# A nanobody interface with RlpA

The target is RlpA, a probable endolytic peptidoglycan transglycosylase from the Cyanobacteriota/Melainabacteria group, possibly just one domain of it. The site is a polar loop flanked by strands and a helix.

Target: MLKTIGTTFSAAFLCTTLAVVSAIASPTVKDFSGNADYYANCYHGKKTASGALHDKTKFMAAHRTLPFGTKVRITHRKTKKQCVVVINDRGPFTADRVIDVSYAAAQELGIVSGSKMVDCEVIAED

Starting nanobody: EVQLQASGGGLVQAGGSLRLSCAASRSLSSFYSTGWYRQAPGKQRELVASILDSGTAFYPDSVKGRFAISRDNAENTVYLQMNSLKPEDTAVYYCNTNNRRGDEFWGQGTQVTVSS

Predicted complex (target, then binder):
């Protein structure tokens, strides 16, 4: 009885909150900030954790936990330069970096030299 | 909306040369970079060359010194000059491009066959 009543009550709750919660809440996905860096040249053409090849001329990135295919808008904190990258690799595995980007993304953001502090916005998936 | 037409493949003797073309249906200035990939039967696809809108080119070690990528904005075409061809270069070659918004486009493949 309690499971049946709980399921019915949860179904009604899910009917109202699922439409809102599923559309709004992705509790494991959030914006983040920190230092960015970029792939060394020797990684060009190497297989990433997703199985896709690293192409330093495409807007690609590594993140520790974001799903592969996630789009992230990166904004340089000082200059406000922006680009959108697609997560296709894992890392960086050091506490001092939050994202590693392709060389193309690094050029667009202006982080090849100078300050590497960025703000990252995860673009919601459909 | 964006179409890429790869052409120029064919049969060539080992040591020979071939020039592939990737013609775009839109101005090349719309794209940040263009690349060439290849896939042989039973093998994984591999990157063989990339070129930025600045003209800067990149190559993996397997083709460096033998292949040269270039772009001609007047013709809306990116070229892959392949020299000193080896039988292991036999594959279907695909061109690919991306813009600054992260949109990616692929062309149809063109077959390259290098006979010993």
């Amino acid at each position: 009885m309690l499971k049946t009543i709980g399921t019915t009550f949860s179904a009604a709750f899910l009917c109202t909150t699922l439409a809102v919660v599923s559309a709004i809440a992705s509790p494991t996905v959030k914006d983040f900030s920190g230092n960015a860096d970029y792939y060394a040249n020797c990684y060009h053409g190497k297989k990433t954790a997703s199985g896709a090849l690293h192409d330093k001329t495409k807007f690609m990135a590594a993140h520790r936990t974001l799903p592969f295919g996630t789009k992230v808008r990166i904004t340089h904190r000082k200059t406000k330069k922006q680009c959108v990258v697609v997560i296709n690799d894992r890392g960086p595995f050091t506490a001092d970096r939050v994202i590693d980007v392709s060389y193309a993304a690094a050029q667009e953001l202006g982080i090849v030299s100078g300050s590497k502090m960025v703000d990252c916005e995860v673009i919601a998936e459909d | 909306e964006v179409q890429l037409q790869a052409s120029g493949g064919g049969l060539v003797q080992a040591g020979g040369s071939l020039r592939l073309s990737c013609a775009a249906s839109r101005s090349l200035s719309s794209f940040y970079s263009t690349g060439w990939y290849r896939q042989a039967p039973g093998k994984q696809r591999e990157l063989v060359a990339s070129i930025l809108d600045s003209g800067t080119a990149f190559y993996p070690d397997s083709v460096k010194g033998r292949f040269a990528i270039s772009r001609d904005n007047a013709e809306n075409t990116v070229y892959l000059q392949m020299n000193s061809l080896k039988p292991e270069d036999t594959a279907v070659y695909y061109c690919n491009t991306n813009n600054r918004r992260g949109d990616e486009f692929w062309g149809q493949g063109t077959q390259v066959t290098v006979s010993s």

Numbering runs sequentially along each chain, without an antibody scheme. All structures and binding changes are computed, reflecting how a predictive model rates each variant's interface, and none is measured. Each trial edits the binder's parent sequence, the best design so far, which stays unchanged unless an edit is kept.

## CDR1 and CDR2

Q: Say we change Tyr32 to His in CDR1. Is the prediction a gain, a loss, or no real change in binding?

A: A predicted loss. Tyr32 lies against the target's Thr57, Phe59 and Ala104 and hydrogen-bonds to its Gln107. The shorter histidine may not reach as far, and the variant cannot be placed reliably.

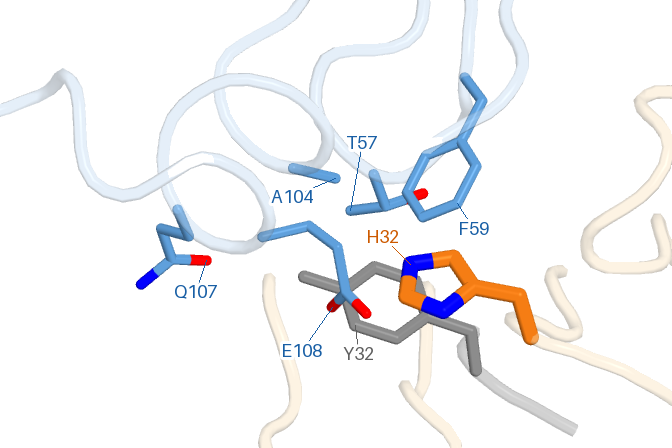
Tyr32 to His near target Thr57, Phe59 and Gln107, with the old side chain gray, the new one orange and target residues blue. Only one of the repeated predictions is pictured each time, with dashes for its possible hydrogen bonds; the text follows the consensus of the predictions, so the two can differ.

Q: In which direction does Asp53 to Thr, in CDR2, shift predicted affinity?

A: Downward; affinity likely drops. Asp53 has no lasting contact with the target, yet with threonine the binding position becomes uncertain. The contacts do not explain this.

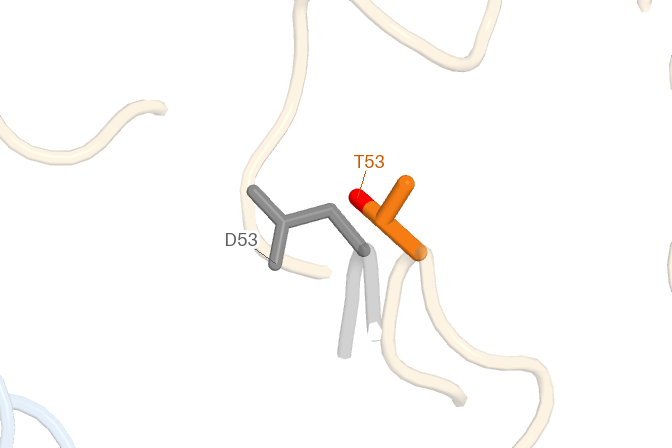
Asp53 to Thr, with no target residue close enough to draw.

## CDR3 beside the target's loop

Q: Can the Asn98 to Ala variant out-bind the parent sequence?

A: Yes, it is predicted to, and the edit is kept. Both side chains rest against the target's Lys58, so a small nonpolar group seems sufficient. Elsewhere, the backbone of binder Arg101 gains a hydrogen bond to target Lys71, while binder Tyr32 loses its bond to target Gln107.

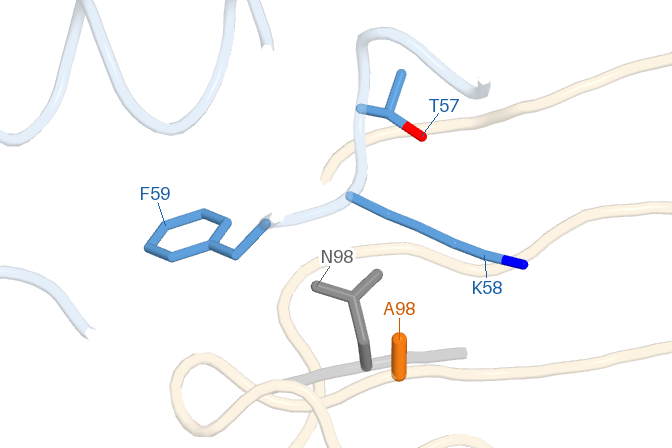
Asn98 to Ala beside target Thr57, Lys58 and Phe59.

## Around the target's Thr57 and Lys58

Q: Is the Ser33 to Asp variant, in CDR1, expected to bind less well than the parent sequence?

A: Yes, much less well. Ser33 sits against the target's Thr57 and hydrogen-bonds to it. With aspartate, no dependable complex emerges, perhaps because a negative charge is poorly tolerated so near target Asp55.

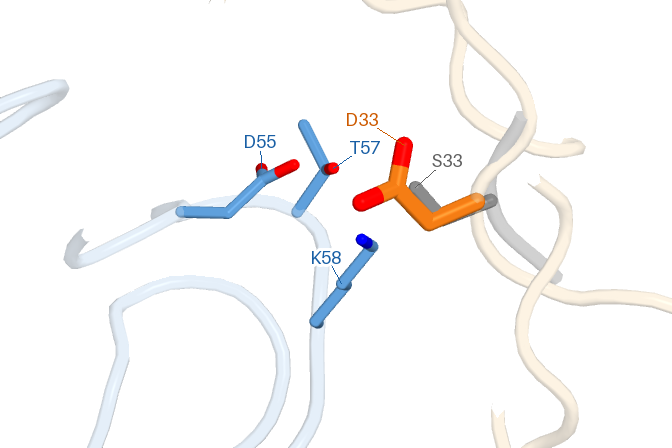
Ser33 to Asp, overlaid on the parent's pose, with target Asp55, Thr57 and Lys58.

Q: Is the modelled interaction likely to be reinforced by Ser50 to Lys, in CDR2?

A: No, likely badly undermined. Ser50 hydrogen-bonds to the target's Asp55 and touches its Thr57. Lysine could in principle pair with that aspartate, but it is probably too long for the space, and the variant finds no convincing fit.

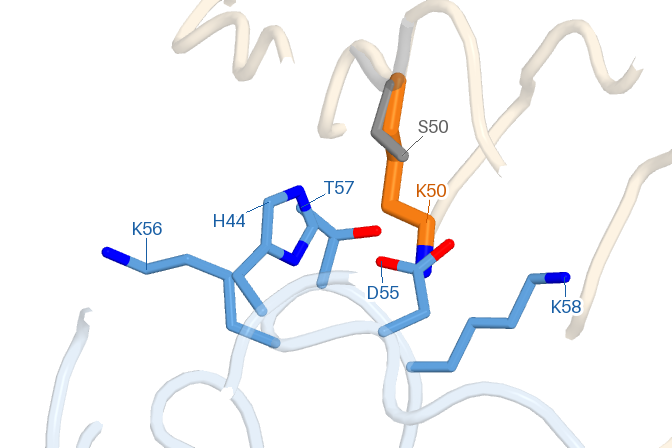
Ser50 to Lys, overlaid on the parent's pose, with target Asp55, Lys56 and Thr57.

Q: Which word suits predicted binding after Phe58 to Gly, in CDR2: stronger or weaker?

A: Weaker, by a wide margin. The ring of binder Phe58 covers the target's His44, Lys56 and Thr57. Glycine removes that packing surface, which plausibly explains why the binder no longer has a well-defined position.

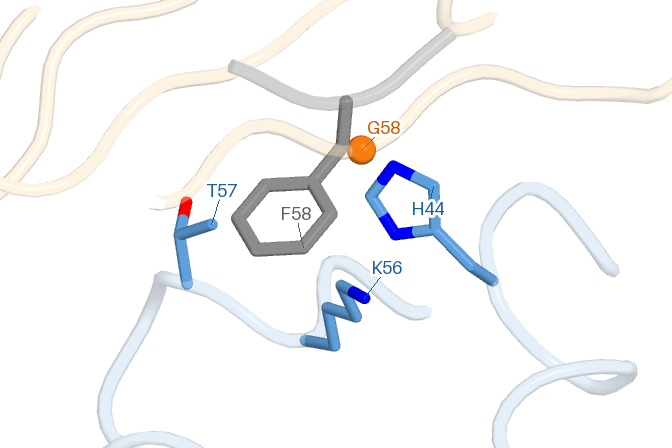
Phe58 to Gly beside target His44, Lys56 and Thr57.

Q: Say we change Tyr32 to Asp. Gain, loss, or no real change in predicted binding?

A: A large predicted loss. Tyr32 still contacts the target's Thr57, Phe59 and Ala104. Aspartate offers this largely nonpolar patch a charge in place of a ring, a likely mismatch, and the complex becomes uncertain.

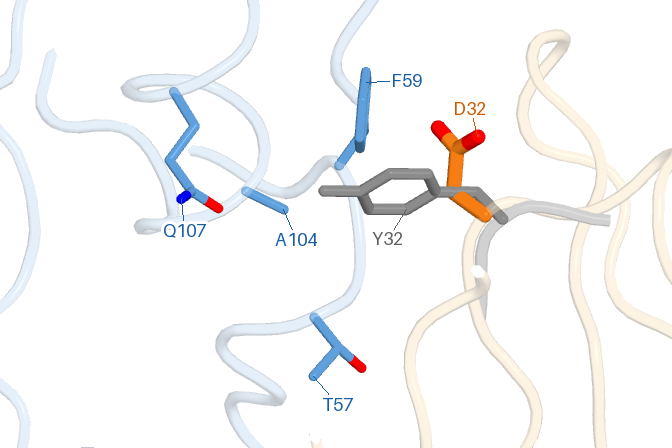
Tyr32 to Asp, overlaid on the parent's pose, with target Thr57, Phe59 and Ala104.

Q: Which way should Asn96 to Arg, in CDR3, move affinity?

A: Sharply downward, by prediction. Asn96 hydrogen-bonds to the target's Lys58. Arginine cannot accept that bond and brings bulk and a like charge, which may be why no reliable arrangement is found.

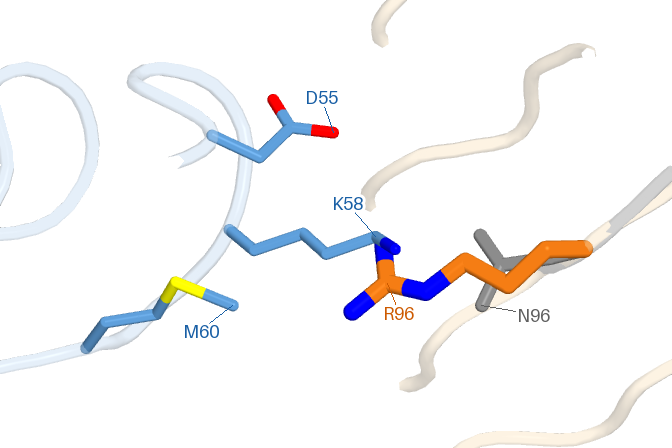
Asn96 to Arg, overlaid on the parent's pose, with target Asp55, Lys58 and Met60.

Q: With Ala98 in place, can Tyr32 to His out-bind the parent sequence?

A: Yes, it is predicted to, and His32 is kept. Of tyrosine's partners on the target, Thr57, Phe59 and Ala104, histidine retains Phe59, while binder Ser33 gains contact with target Lys58. This same edit fared worse earlier. Perhaps a smaller ring becomes affordable once tyrosine's bond to target Gln107 is already gone; either way, an edit's value depends on its background.

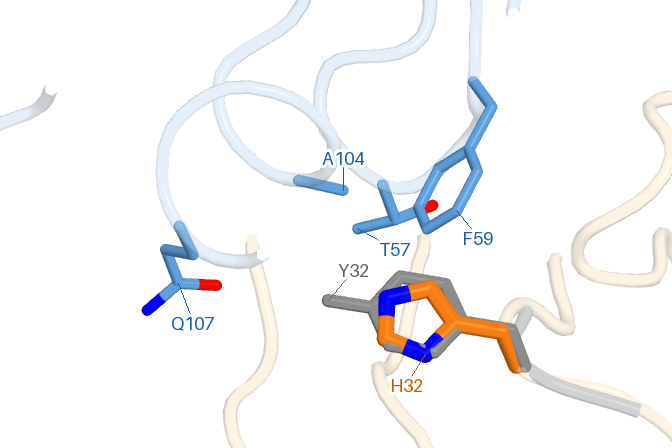
Tyr32 to His near target Thr57, Phe59 and Ala104.

Q: Is the Glu104 to Ser variant, in CDR3, expected to bind less well than the parent sequence?

A: Yes, far less well. Glu104 lies along the target's Lys58 and forms a salt bridge with it. Short, neutral serine only grazes the lysine, suggesting that charge and reach matter here.

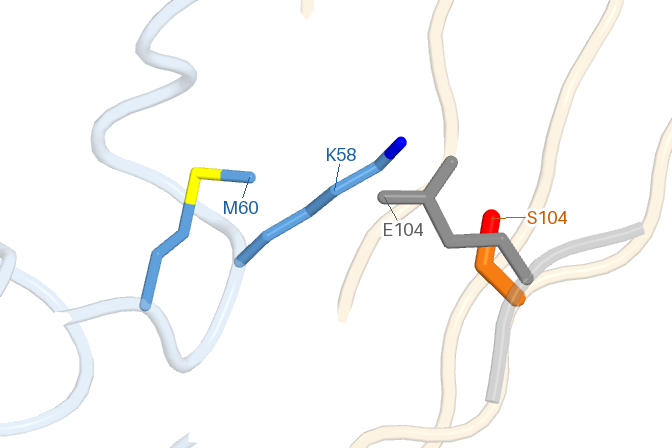
Glu104 to Ser beside target Lys58 and Met60.

## The target's loop and its flanks

Q: Is the modelled interaction likely to be reinforced by Phe58 to Trp?

A: No, likely severely undermined. Phe58 by now touches the target's His44, Lys56, Thr57 and Tyr103; tryptophan keeps only His44 and Lys56. Binder Ser50 also loses its hydrogen bond to target Asp55, and binder Ser33 and Leu47 lose contact with target Lys58 and Gly45, respectively. The larger ring seems to unseat its neighbours.

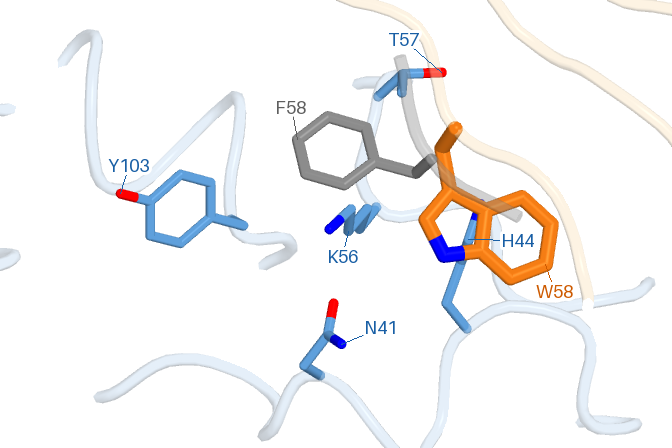
Phe58 to Trp among target His44, Lys56, Thr57 and Tyr103.

Q: Stronger or weaker: which fits predicted binding after Gly102 to Leu, in CDR3?

A: Stronger, and Leu102 is kept. Glycine only brushes the target's Val86, whereas leucine settles against its Phe59, Lys71, Val84, Val85 and Val86. Covering this mostly hydrophobic surface apparently outweighs the costs: target Lys71 loses its hydrogen bond to binder Arg101 and its salt bridge to binder Asp103, and binder Ser33 parts from target Lys58.

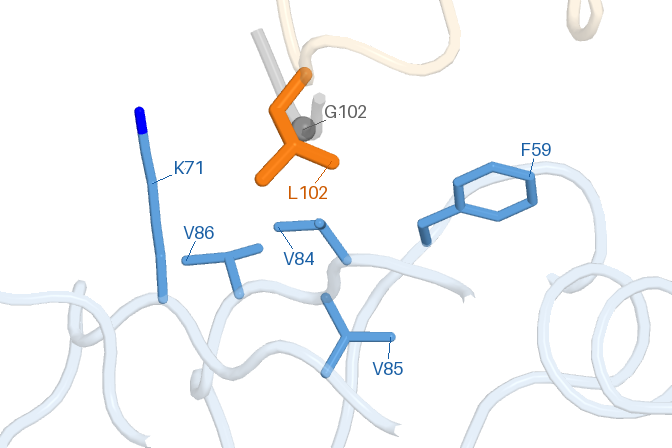
Gly102 to Leu beside target Phe59, Lys71, Val84, Val85 and Val86.

Q: Say we change Asn96 to Pro. Should we expect a gain, a loss, or no real change in binding?

A: A large predicted loss, with no trustworthy placement. Proline may distort the backbone and, like arginine, lacks a side chain that can accept asparagine's hydrogen bond from target Lys58.

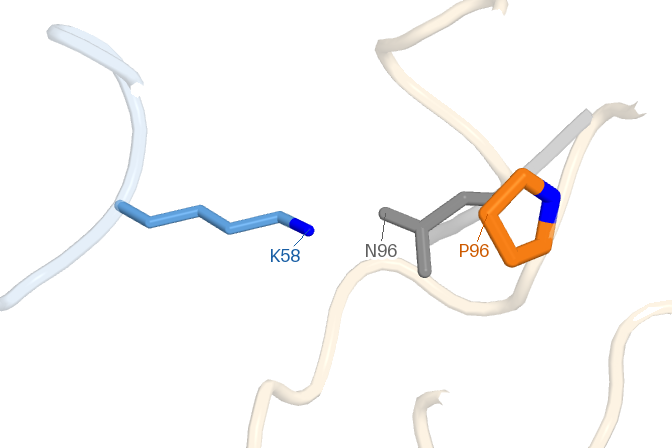
Asn96 to Pro, overlaid on the parent's pose, with target Lys58.

Q: In which direction does Ser54 to Asp, in CDR2, shift predicted affinity?

A: Upward; affinity likely rises, and Asp54 is kept. Serine has no consistent partner, while aspartate hydrogen-bonds to the target's Gln107, probably helped by its longer reach. Binder Leu52 also gains contact with target Tyr103, and the backbone of binder Phe58 gains a hydrogen bond to target His44.

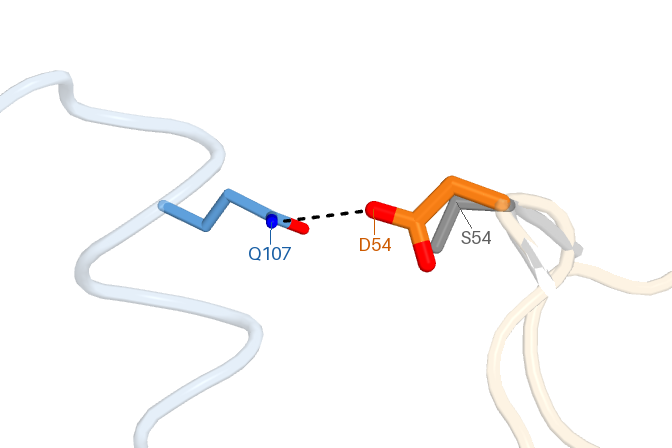
Ser54 to Asp beside target Gln107.

Q: Can the Glu104 to Phe variant out-bind the parent sequence?

A: No, it is predicted to fall far short, with no settled position on the target. Phenylalanine, like serine, cannot form glutamate's salt bridge to target Lys58. Bulk appears to be no substitute for charge.

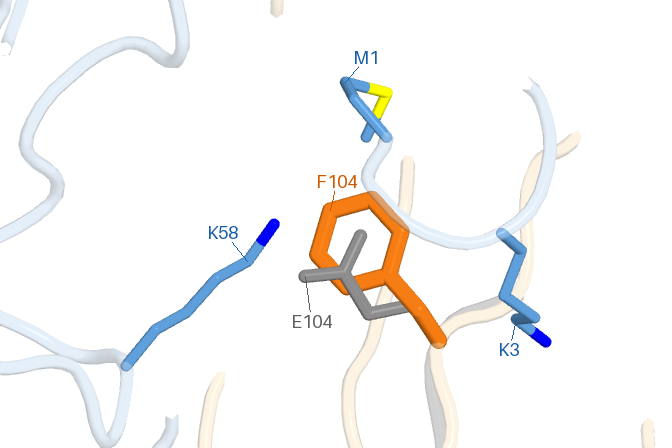
Glu104 to Phe, overlaid on the parent's pose, with target Met1, Lys3 and Lys58.

Q: Is the Leu52 to Glu variant, in CDR2, expected to bind less well than the parent sequence?

A: Yes, much less well. Leu52 nestles against the target's Thr57 and Tyr103. Glutamate would probably bury a charge where nonpolar packing fits, and the modelled complex becomes unreliable.

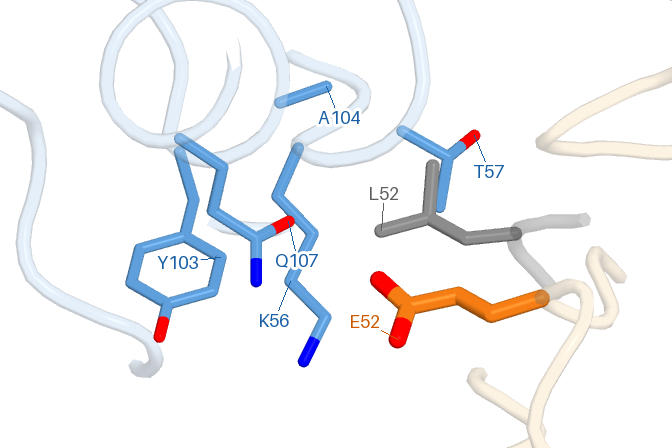
Leu52 to Glu near target Lys56, Thr57 and Tyr103.

## The whole interface

The best design carries Asn98 to Ala, Tyr32 to His, Gly102 to Leu and Ser54 to Asp. It is predicted to bind far better than the starting nanobody, with a confidently modelled interface.

Final sequence: EVQLQASGGGLVQAGGSLRLSCAASRSLSSFHSTGWYRQAPGKQRELVASILDDGTAFYPDSVKGRFAISRDNAENTVYLQMNSLKPEDTAVYYCNTANRRLDEFWGQGTQVTVSS

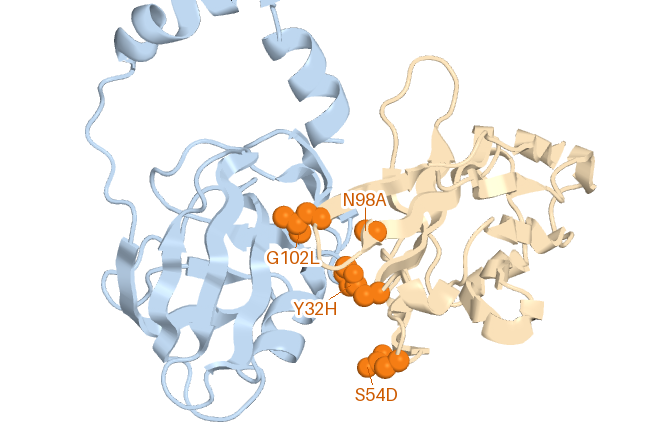
The final complex, with the target pale blue, the binder pale orange and side chains that differ from the start as orange spheres.

What does this target want? The predictions favor a close polar fit to its Asp55, Thr57 and Lys58. On the binder, that means small hydroxyl side chains at Ser33 and Ser50, a hydrogen-bond acceptor at Asn96, a negative charge at Glu104 and a small residue at Ala98. Framework Tyr37 also hydrogen-bonds to this loop, though no trial tests it.

Around that centre, the predictions favor well-sized nonpolar groups: binder Phe58 over target His44 and Lys56, binder Leu52 against target Tyr103, and binder Leu102 on target Phe59 and Val84. Binder position 32 suits a ring, with histidine favored only once Ala98 is present, and binder Asp54 supplies an acceptor for target Gln107.

The predictions argue against aspartate at binder positions 32 and 33, glutamate at 52, long basic side chains at 50 and 96, and proline at 96. They also discourage shrinking or enlarging binder Phe58, neutralizing Glu104, and assuming that a residue without steady target contact, such as Asp53, is free to change.